User: The target is a DUF2635 domain-containing protein from Vibrio.
Target sequence: MNKAKTANAPKTELILAPNKGLLVRHPDGKPLSKEGEKVKRTAYWVRRLKDKSVIELEKLPEKKAVEAKTPTEDAKA
Starting antibody Fv, each chain numbered sequentially: VH: EVKLEESGGGLVQPGGSMKLSCAASGFAMTVLNFDWVRQSPEKGLEWVAEIEDMMNSFATNYAESVKGRFTISRDDSRSVVYLQMNNLKPEDTGIYYCTGAGSMYWGQGTTLTVSS VL: DIVLTQSPASLAVSLGQRATISCRASESVELLNVDLMNWFQQKAGQPPKFLIYAASSLHSGVPARFSGSGSGTDFSLIIHPVEEDDTAVYFCQQVVKTPFTFGGGTKLEIK

The two are predicted to dock like this:
């Protein structure tokens, strides 16, 4: 079998964040990051997508380096 | 560090009843679904019942072969999942496993023998 | 119900060689672009051990010589190279919809 082209669809991870206003947890009870977090494509997480307790992101948000438009540091750090 | 541990199996006559327990330590109970799966030499691995998480209103689902006789339930405050089994038949004989999070986690199993 | 048919029922493989186990589903096991097919290893006297999820994703701690492939309805578990410790029965399971059915199992022996 050939490996998936580009490999995005067969990846082992999803990037998920809680849907607005919800507290979502890993099976062990740790909170799912509100900013988003890589998780495994398990039945548990796919079920969370199905019931809409989470949303899928394209990529993890970048950490803020500097407040936008301030002259103190490069906003794109 | 999550753990599932079944108990309550034993020998029972056909037509009898038995209640299995699954102690679920280390889990955030309300966000998880749990299942019972049984295993016998004749039928292999057979899914028995599911109880869904709080988001899905703790809904239950059953294999056709046990519907009306078995009841899955949960007590999240005690971190326990139960399987009440009534009107037991020899065909219900097997090892019963508690599973969680889409069968990622399994207990060691508890054996039920229904002797005819 | 989604019927899972495993083949072969048993196989004997020489140490160091490749074992391939097939699981065919009677209908698609895809949900939200994920093939919800699990693979398990069961050694005598033990519960099933989780190996592969989402058809091809290796569970943490599982040796890299295990791999899964397939999509839709046709799936394979591949063990290469086969080691003595791999003597076990292997099961597939779909977790897309209830009843969450299992394959009949494939017994792997090292010859």
């Amino acid at each position: 079998m050939n490996k998936a082209k580009t490999a995005n669809a067969p990846k082992t991870e999803l990037i998920l964040a809680p849907n607005k206003g919800l507290l979502v947890r890993h099976p062990d009870g740790k909170p799912l990051s509100k900013e988003g977090e890589k998780v495994k494509r398990t039945a548990y997480w796919v079920r969370r997508l199905k019931d809409k307790s989470v949303i899928e992101l394209e990529k993890l948000p970048e950490k803020k380096a500097v407040e936008a438009k301030t002259p103190t540091e490069d906003a794109k750090a | 560090e999550v753990k599932l541990e079944e108990s309550g199996g034993g020998l029972v006559q056909p037509g009898g009843s038995m209640k299995l327990s699954c102690a679920a330590s280390g889990f955030a109970m309300t966000v998880l679904n749990f299942d019972w799966v049984r295993q016998s030499p004749e039928k292999g691995l057979e899914w028995v019942a599911e109880i869904e998480d709080m988001m899905n209103s703790f809904a239950t689902n059953y294999a056709e072969s046990v519907k009306g006789r078995f009841t899955i339930s949960r007590d999240d405050s005690r971190s326990v999942v139960y399987l009440q089994m009534n009107n037991l038949k020899p065909e219900d004989t097997g090892i019963y496993y508690c599973t969680g999070a889409g069968s990622m986690y399994w207990g060691q199993g508890t054996t039920l023998t229904v002797s005819s | 119900d989604i019927v899972l048919t495993q083949s072969p029922a048993s196989l004997a493989v020489s140490l160091g060689q490749r074992a391939t186990i097939s699981c065919r589903a009677s209908e698609s096991v895809e949900l939200l672009n994920v093939d919800l097919m699990n693979w398990f290893q069961q050694k005598a006297g033990q519960p099933p051990k989780f190996l592969i999820y989402a058809a091809s994703s290796l569970h943490s701690g599982v040796p890299a010589r295990f791999s899964g492939s397939g999509s839709g309805t046709d799936f394979s578990l591949i063990i290469h190279p086969v080691e003595e410790d791999d003597t076990a029965v292997y099961f597939c399971q779909q977790v897309v919809k209830t009843p969450f059915t299992f394959g009949g199992g494939t017994k792997l022996e090292i010859k």

Advisor: All structures and effects on binding here are a model's predictions, not measurements.

User: Are light p.Leu31Val, p.Val34Ile, p.Leu36Ile and p.Tyr53Trp together predicted to impair binding?

Advisor: Yes, they are. Originally, the three aliphatic residues, all in CDR-L1, pack against target Val46, while framework Tyr53 lies against target Lys40, Arg41 and Thr42. The variant has no reliable pose, and no single substitution can be blamed.

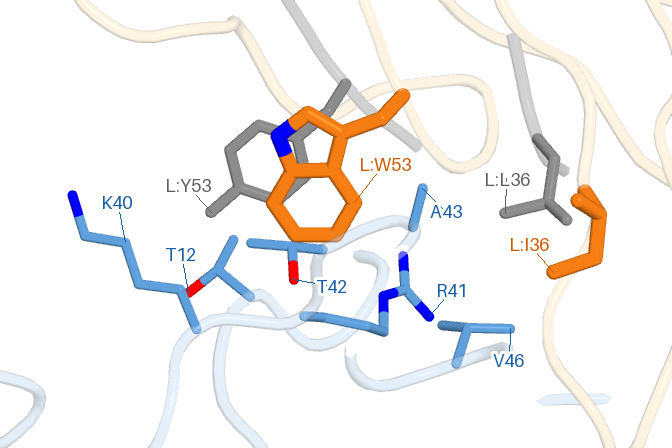
Light p.Tyr53Trp and p.Leu36Ile near target Lys40, Arg41, Thr42 and Val46, with old side chains gray, new ones orange and target residues blue. Dashes in these pictures mark polar contacts in a single prediction; a bond that most other predictions lack is treated as absent in the text.

User: Is a variant combining heavy p.Val31Ala and p.Asp53Gly with light p.Leu32Val and p.Tyr53Phe stronger or weaker than the running best?

Advisor: Weaker, by prediction. It trims heavy Val31, which touches target Arg25 and Tyr44, and light Leu32, which touches target Leu49 and Lys50. It also removes heavy Asp53's salt bridge to target Arg48 and light Tyr53's hydroxyl. The resulting pose is too uncertain to show which loss matters.

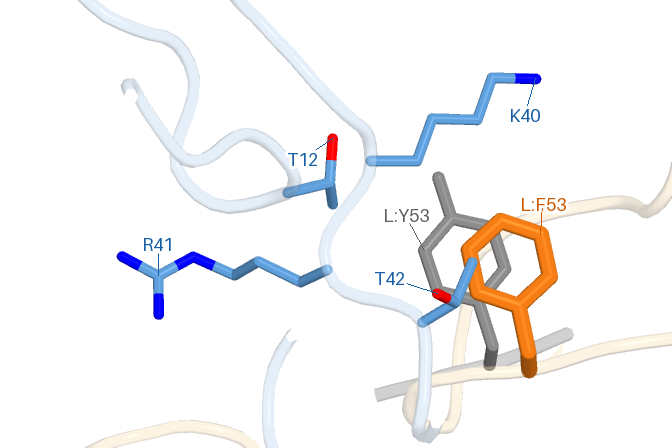
Light p.Tyr53Phe near target Lys40, Arg41 and Thr42.

User: Is heavy p.Leu32Arg likely to make the binder stickier?

Advisor: No, it is predicted to be less sticky. This CDR-H1 leucine rests against target Pro27 and Tyr44. Those rings may prefer a nonpolar neighbor to a charged one, though the variant cannot be placed with confidence.

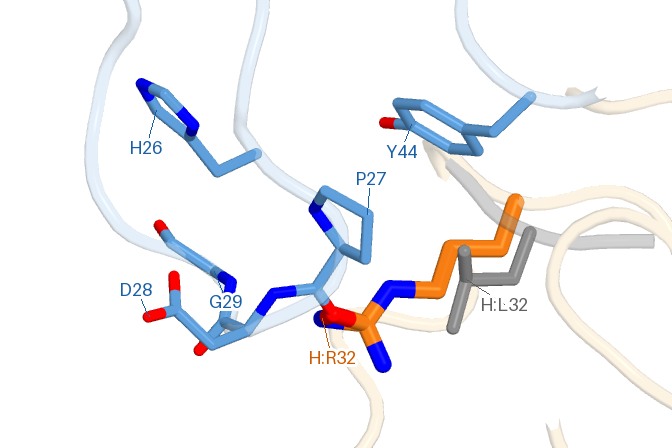
Heavy p.Leu32Arg near target Pro27, Asp28 and Tyr44.

User: Indicate whether light p.Ala54Phe raises, lowers or preserves binding.

Advisor: It lowers predicted binding. The small CDR-L2 alanine sits against target Arg41, where a phenyl ring may not fit. Without a dependable pose, crowding remains an inference.

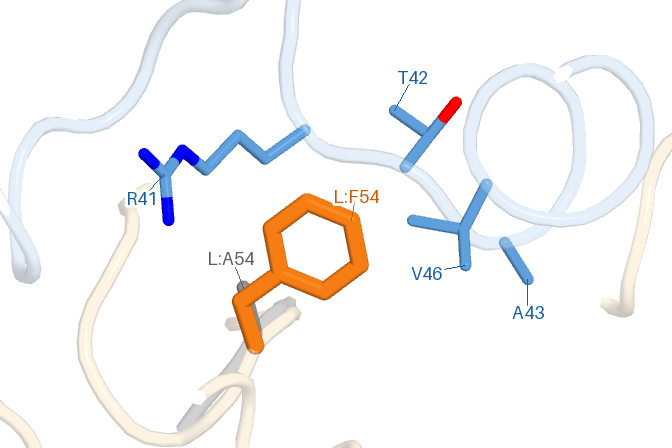
Light p.Ala54Phe, laid onto the earlier design's pose, near target Arg41 and Thr42.

User: Does light p.Leu36Gly impair binding?

Advisor: Yes, modelled binding suffers. Leucine covers target Val46, whereas glycine offers no side chain and may loosen CDR-L1. The variant's placement is unclear.

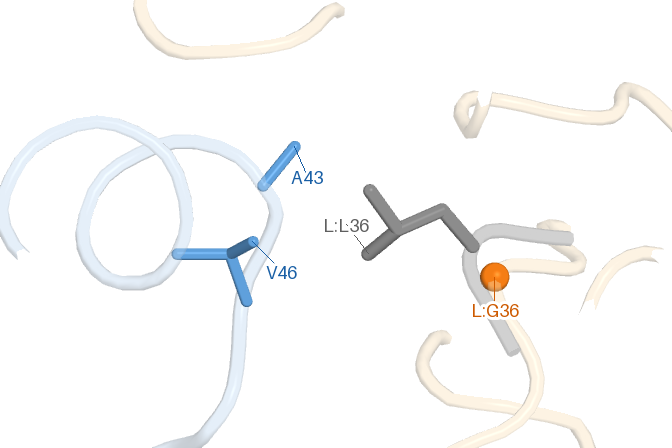
Light p.Leu36Gly near target Ala43 and Val46.

User: Is the light p.Val34Tyr variant stronger or weaker than the running best?

Advisor: It is expected to be weaker. Valine fits against target Arg41 and Val46, and tyrosine may be too bulky there, although no trustworthy pose emerges. The starting design remains the running best.

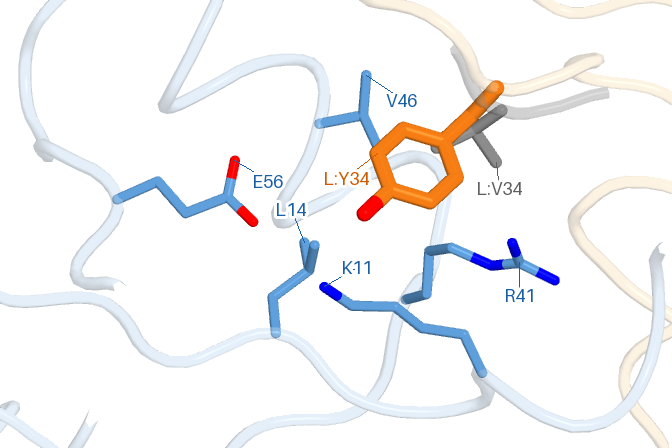
Light p.Val34Tyr near target Arg41 and Val46.

User: Is heavy p.Gly102Asp likely to make the binder stickier?

Advisor: Yes, stickier in the prediction. This CDR-H3 glycine only grazes target Ala43. Aspartate packs against target Ala43 and Arg47, forms a salt bridge with that arginine and hydrogen-bonds to the backbone of target Tyr44. Heavy Glu52 loses its own bridge to Arg47, but light Leu31 gains contact with target Lys50, and light Leu36 with Ala43. A carboxylate serving both a positive charge and a helix backbone plausibly explains the gain. This becomes the running best.

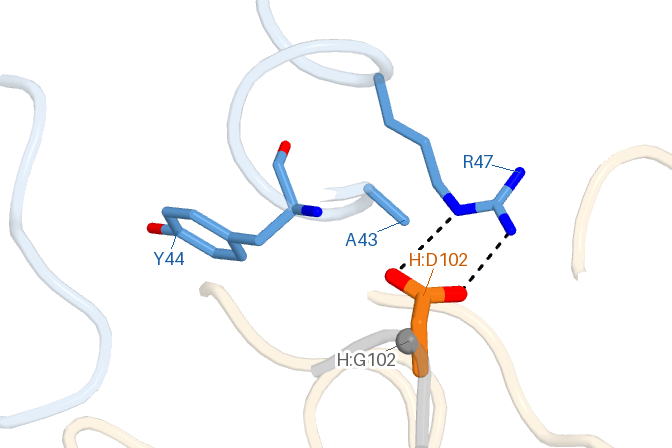
Heavy p.Gly102Asp near target Ala43, Tyr44 and Arg47.

User: Indicate whether heavy p.Val31Pro raises, lowers or preserves binding.

Advisor: It preserves predicted binding. Proline, similarly compact and nonpolar, touches target Arg25 as valine does, while heavy Asp102 loses its packing against target Arg47. Valine stays.

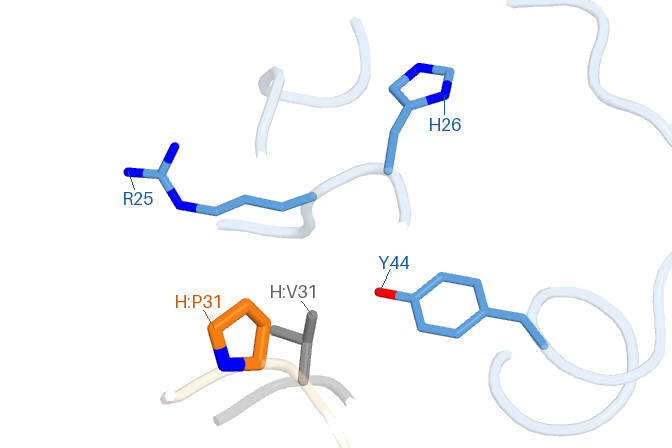
Heavy p.Val31Pro near target Arg25 and Tyr44.

User: Does light p.Val95Ile impair binding?

Advisor: No, it improves computed binding. With either residue, this CDR-L3 position hydrogen-bonds to target Arg47 through its backbone. The pose shifts, but the contacts do not explain the gain. Isoleucine is carried forward.

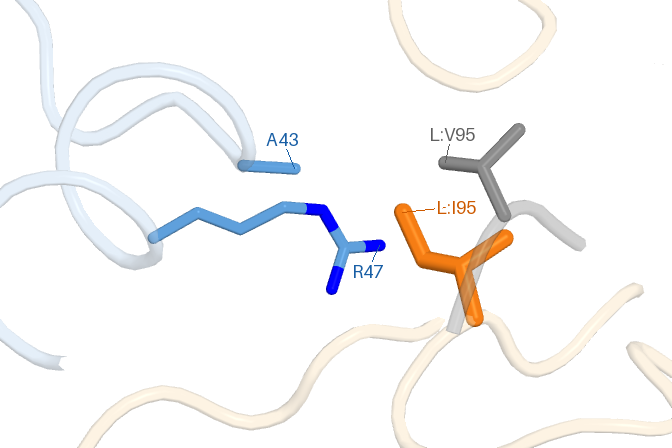
Light p.Val95Ile near target Ala43 and Arg47.

User: Is the light p.Ser57Arg variant stronger or weaker than the running best?

Advisor: Weaker, the model suggests. The CDR-L2 serine has no lasting contact with the target. Arginine reaches target Thr12 and hydrogen-bonds to the backbone of target Lys11, but brings positive charge close to target Arg41. Light Val34 loses contact with Arg41, and light Ile95 loses its bond to target Arg47. Repulsion and these losses probably outweigh the new contacts, so serine stays.

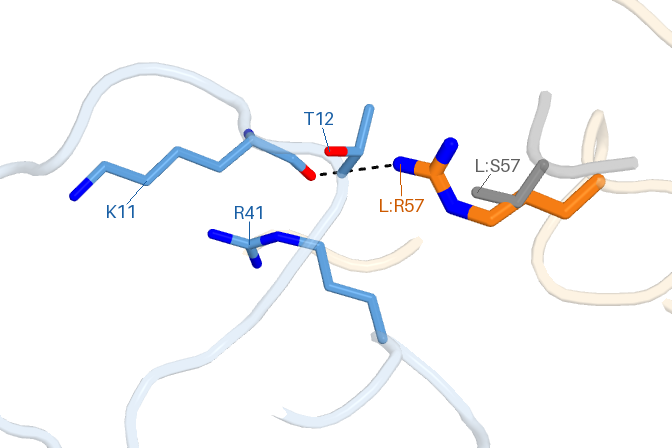
Light p.Ser57Arg near target Lys11, Thr12 and Arg41.

User: Is heavy p.Ala101Asp likely to make the binder stickier?

Advisor: Yes, it is predicted to be far stickier. The CDR-H3 alanine makes no consistent target contact, and aspartate only brushes target Pro27 and Tyr44. That hardly explains so large a gain, though extra negative charge may suit this arginine-rich surface. The variant becomes the running best.

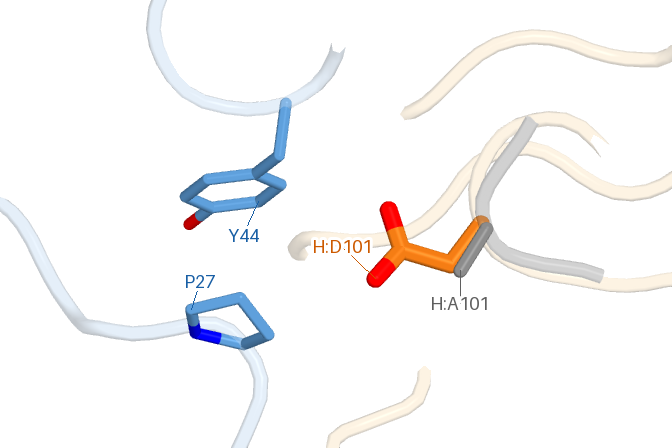
Heavy p.Ala101Asp near target Pro27 and Tyr44.

User: Indicate whether heavy p.Asp53Phe raises, lowers or preserves binding.

Advisor: It sharply lowers predicted binding. The CDR-H2 aspartate forms a salt bridge with target Arg48, despite lying near the like-charged target Asp51. Phenylalanine merely packs against Arg48, and heavy Val31 loses contact with target Pro27. The charge pair seems worth much more than packing here, and aspartate stays.

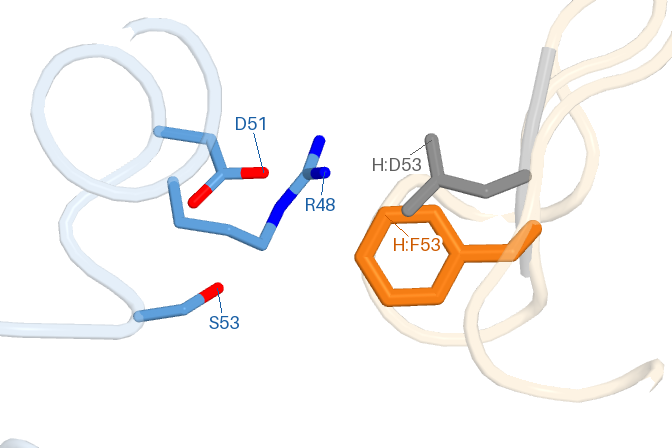
Heavy p.Asp53Phe near target Arg48, Asp51 and Ser53.

User: Do heavy p.Asn56His and p.Asp101Glu, together with light p.Asn33Gly and p.Val34Thr, impair binding?

Advisor: No, modelled binding improves. Heavy His56 keeps asparagine's hydrogen bond to target Asp51 and adds packing, while the longer heavy Glu101 settles against target Pro27. Light Gly33 gives up a faint contact with target Arg41. Light Thr34, shaped much like valine, still packs against target Arg41 and Val46 and adds a hydrogen bond to the arginine. Elsewhere, heavy Asp102 regains its bond to target Tyr44's backbone, and light Leu32 loses contact with Val46. All four substitutions are kept, and none can be credited alone.

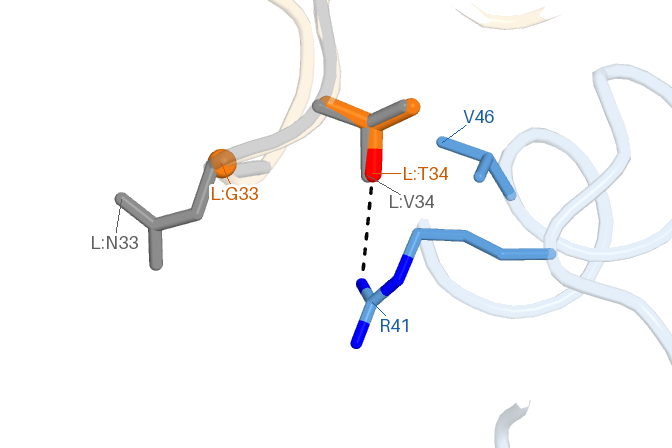
Light p.Val34Thr and p.Asn33Gly near target Arg41 and Val46.

User: Is the light p.Leu32Val variant stronger or weaker than the running best?

Advisor: Neither, it is predicted to be about on par. Leucine touches target Leu49 and Lys50, while the shorter valine reaches only Lys50. Light Leu36 picks up contact with target Val46, perhaps compensating. Leucine stays.

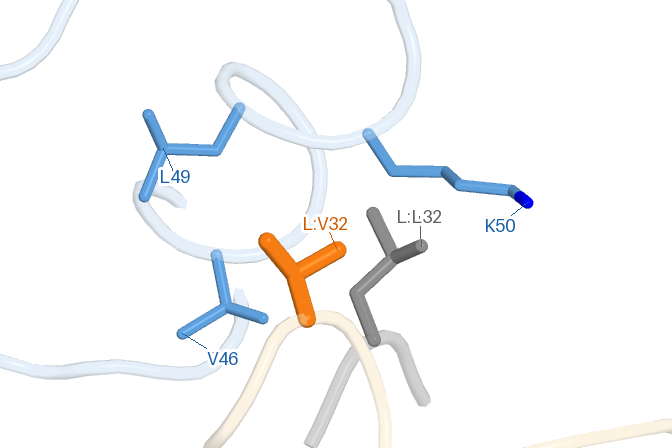
Light p.Leu32Val near target Val46, Leu49 and Lys50.

User: Is heavy p.His56Lys likely to make the binder stickier?

Advisor: No, expected binding is about unchanged. Lysine still packs against target Asp51 and replaces histidine's hydrogen bond with a salt bridge. The cost of stripping water from the charges may cancel any benefit. Histidine stays.

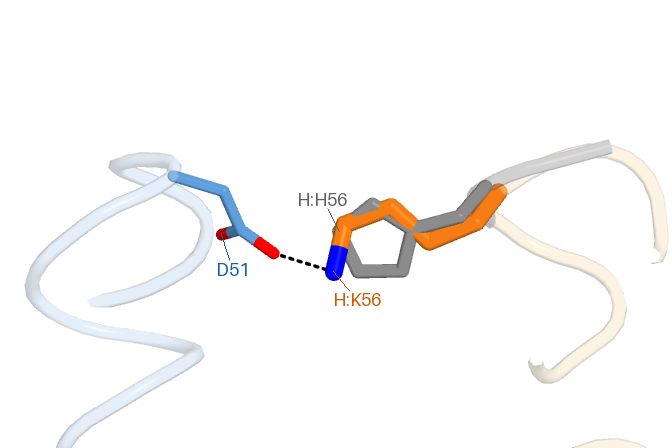
Heavy p.His56Lys near target Asp51.

User: Indicate whether light p.Val96Leu raises, lowers or preserves binding.

Advisor: It preserves computed binding. Both side chains only skim target Arg47 from CDR-L3, so the extra carbon seems to add little. Heavy His56 loses its packing against target Asp51, and valine stays.

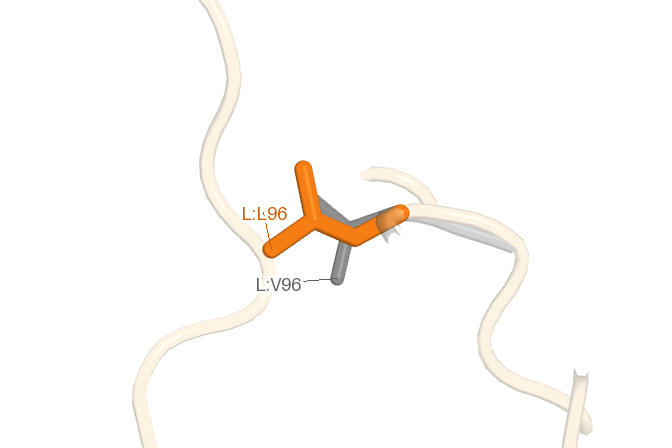
Light p.Val96Leu, with no target residue close enough to be drawn.

User: Which design is best overall?

Advisor: The best carries heavy p.Asn56His, p.Ala101Glu and p.Gly102Asp with light p.Asn33Gly, p.Val34Thr and p.Val95Ile. It is predicted to bind far better than the starting design, with a confidently modelled interface.
Its sequence: VH: EVKLEESGGGLVQPGGSMKLSCAASGFAMTVLNFDWVRQSPEKGLEWVAEIEDMMHSFATNYAESVKGRFTISRDDSRSVVYLQMNNLKPEDTGIYYCTGEDSMYWGQGTTLTVSS VL: DIVLTQSPASLAVSLGQRATISCRASESVELLGTDLMNWFQQKAGQPPKFLIYAASSLHSGVPARFSGSGSGTDFSLIIHPVEEDDTAVYFCQQIVKTPFTFGGGTKLEIK

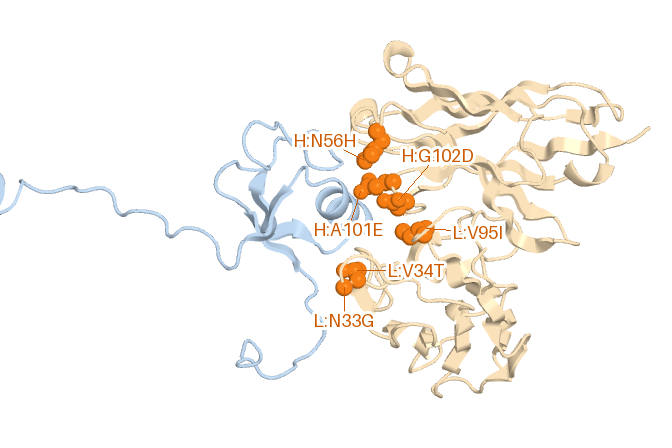
The whole final complex, with the target pale blue, the binder pale orange and side chains that differ from the start as orange spheres.

User: What does this target want from a binder?

Advisor: The predictions favor acidic partners for its helix arginines: heavy Asp102 for target Arg47 and heavy Asp53 for target Arg48. They also favor an acid at heavy 101, near target Pro27, and isoleucine at light 95, whose backbone bonds to Arg47, though neither gain is well explained.

Around these, the predictions favor nonpolar packing: heavy Leu32 against target Pro27 and Tyr44, and light Leu31 and Leu36 against target Val46 and Ala43. Light 34 suits a compact side chain, with threonine able to hydrogen-bond to target Arg41. At heavy 56, histidine and lysine serve target Asp51 about equally. Heavy 31 and light 32 and 96 tolerate the modest nonpolar swaps tried.

The predictions argue against arginine at heavy 32 or light 57, aromatic bulk at light 34 or 54, glycine at light 36, and especially trading heavy Asp53's salt bridge for hydrophobic packing.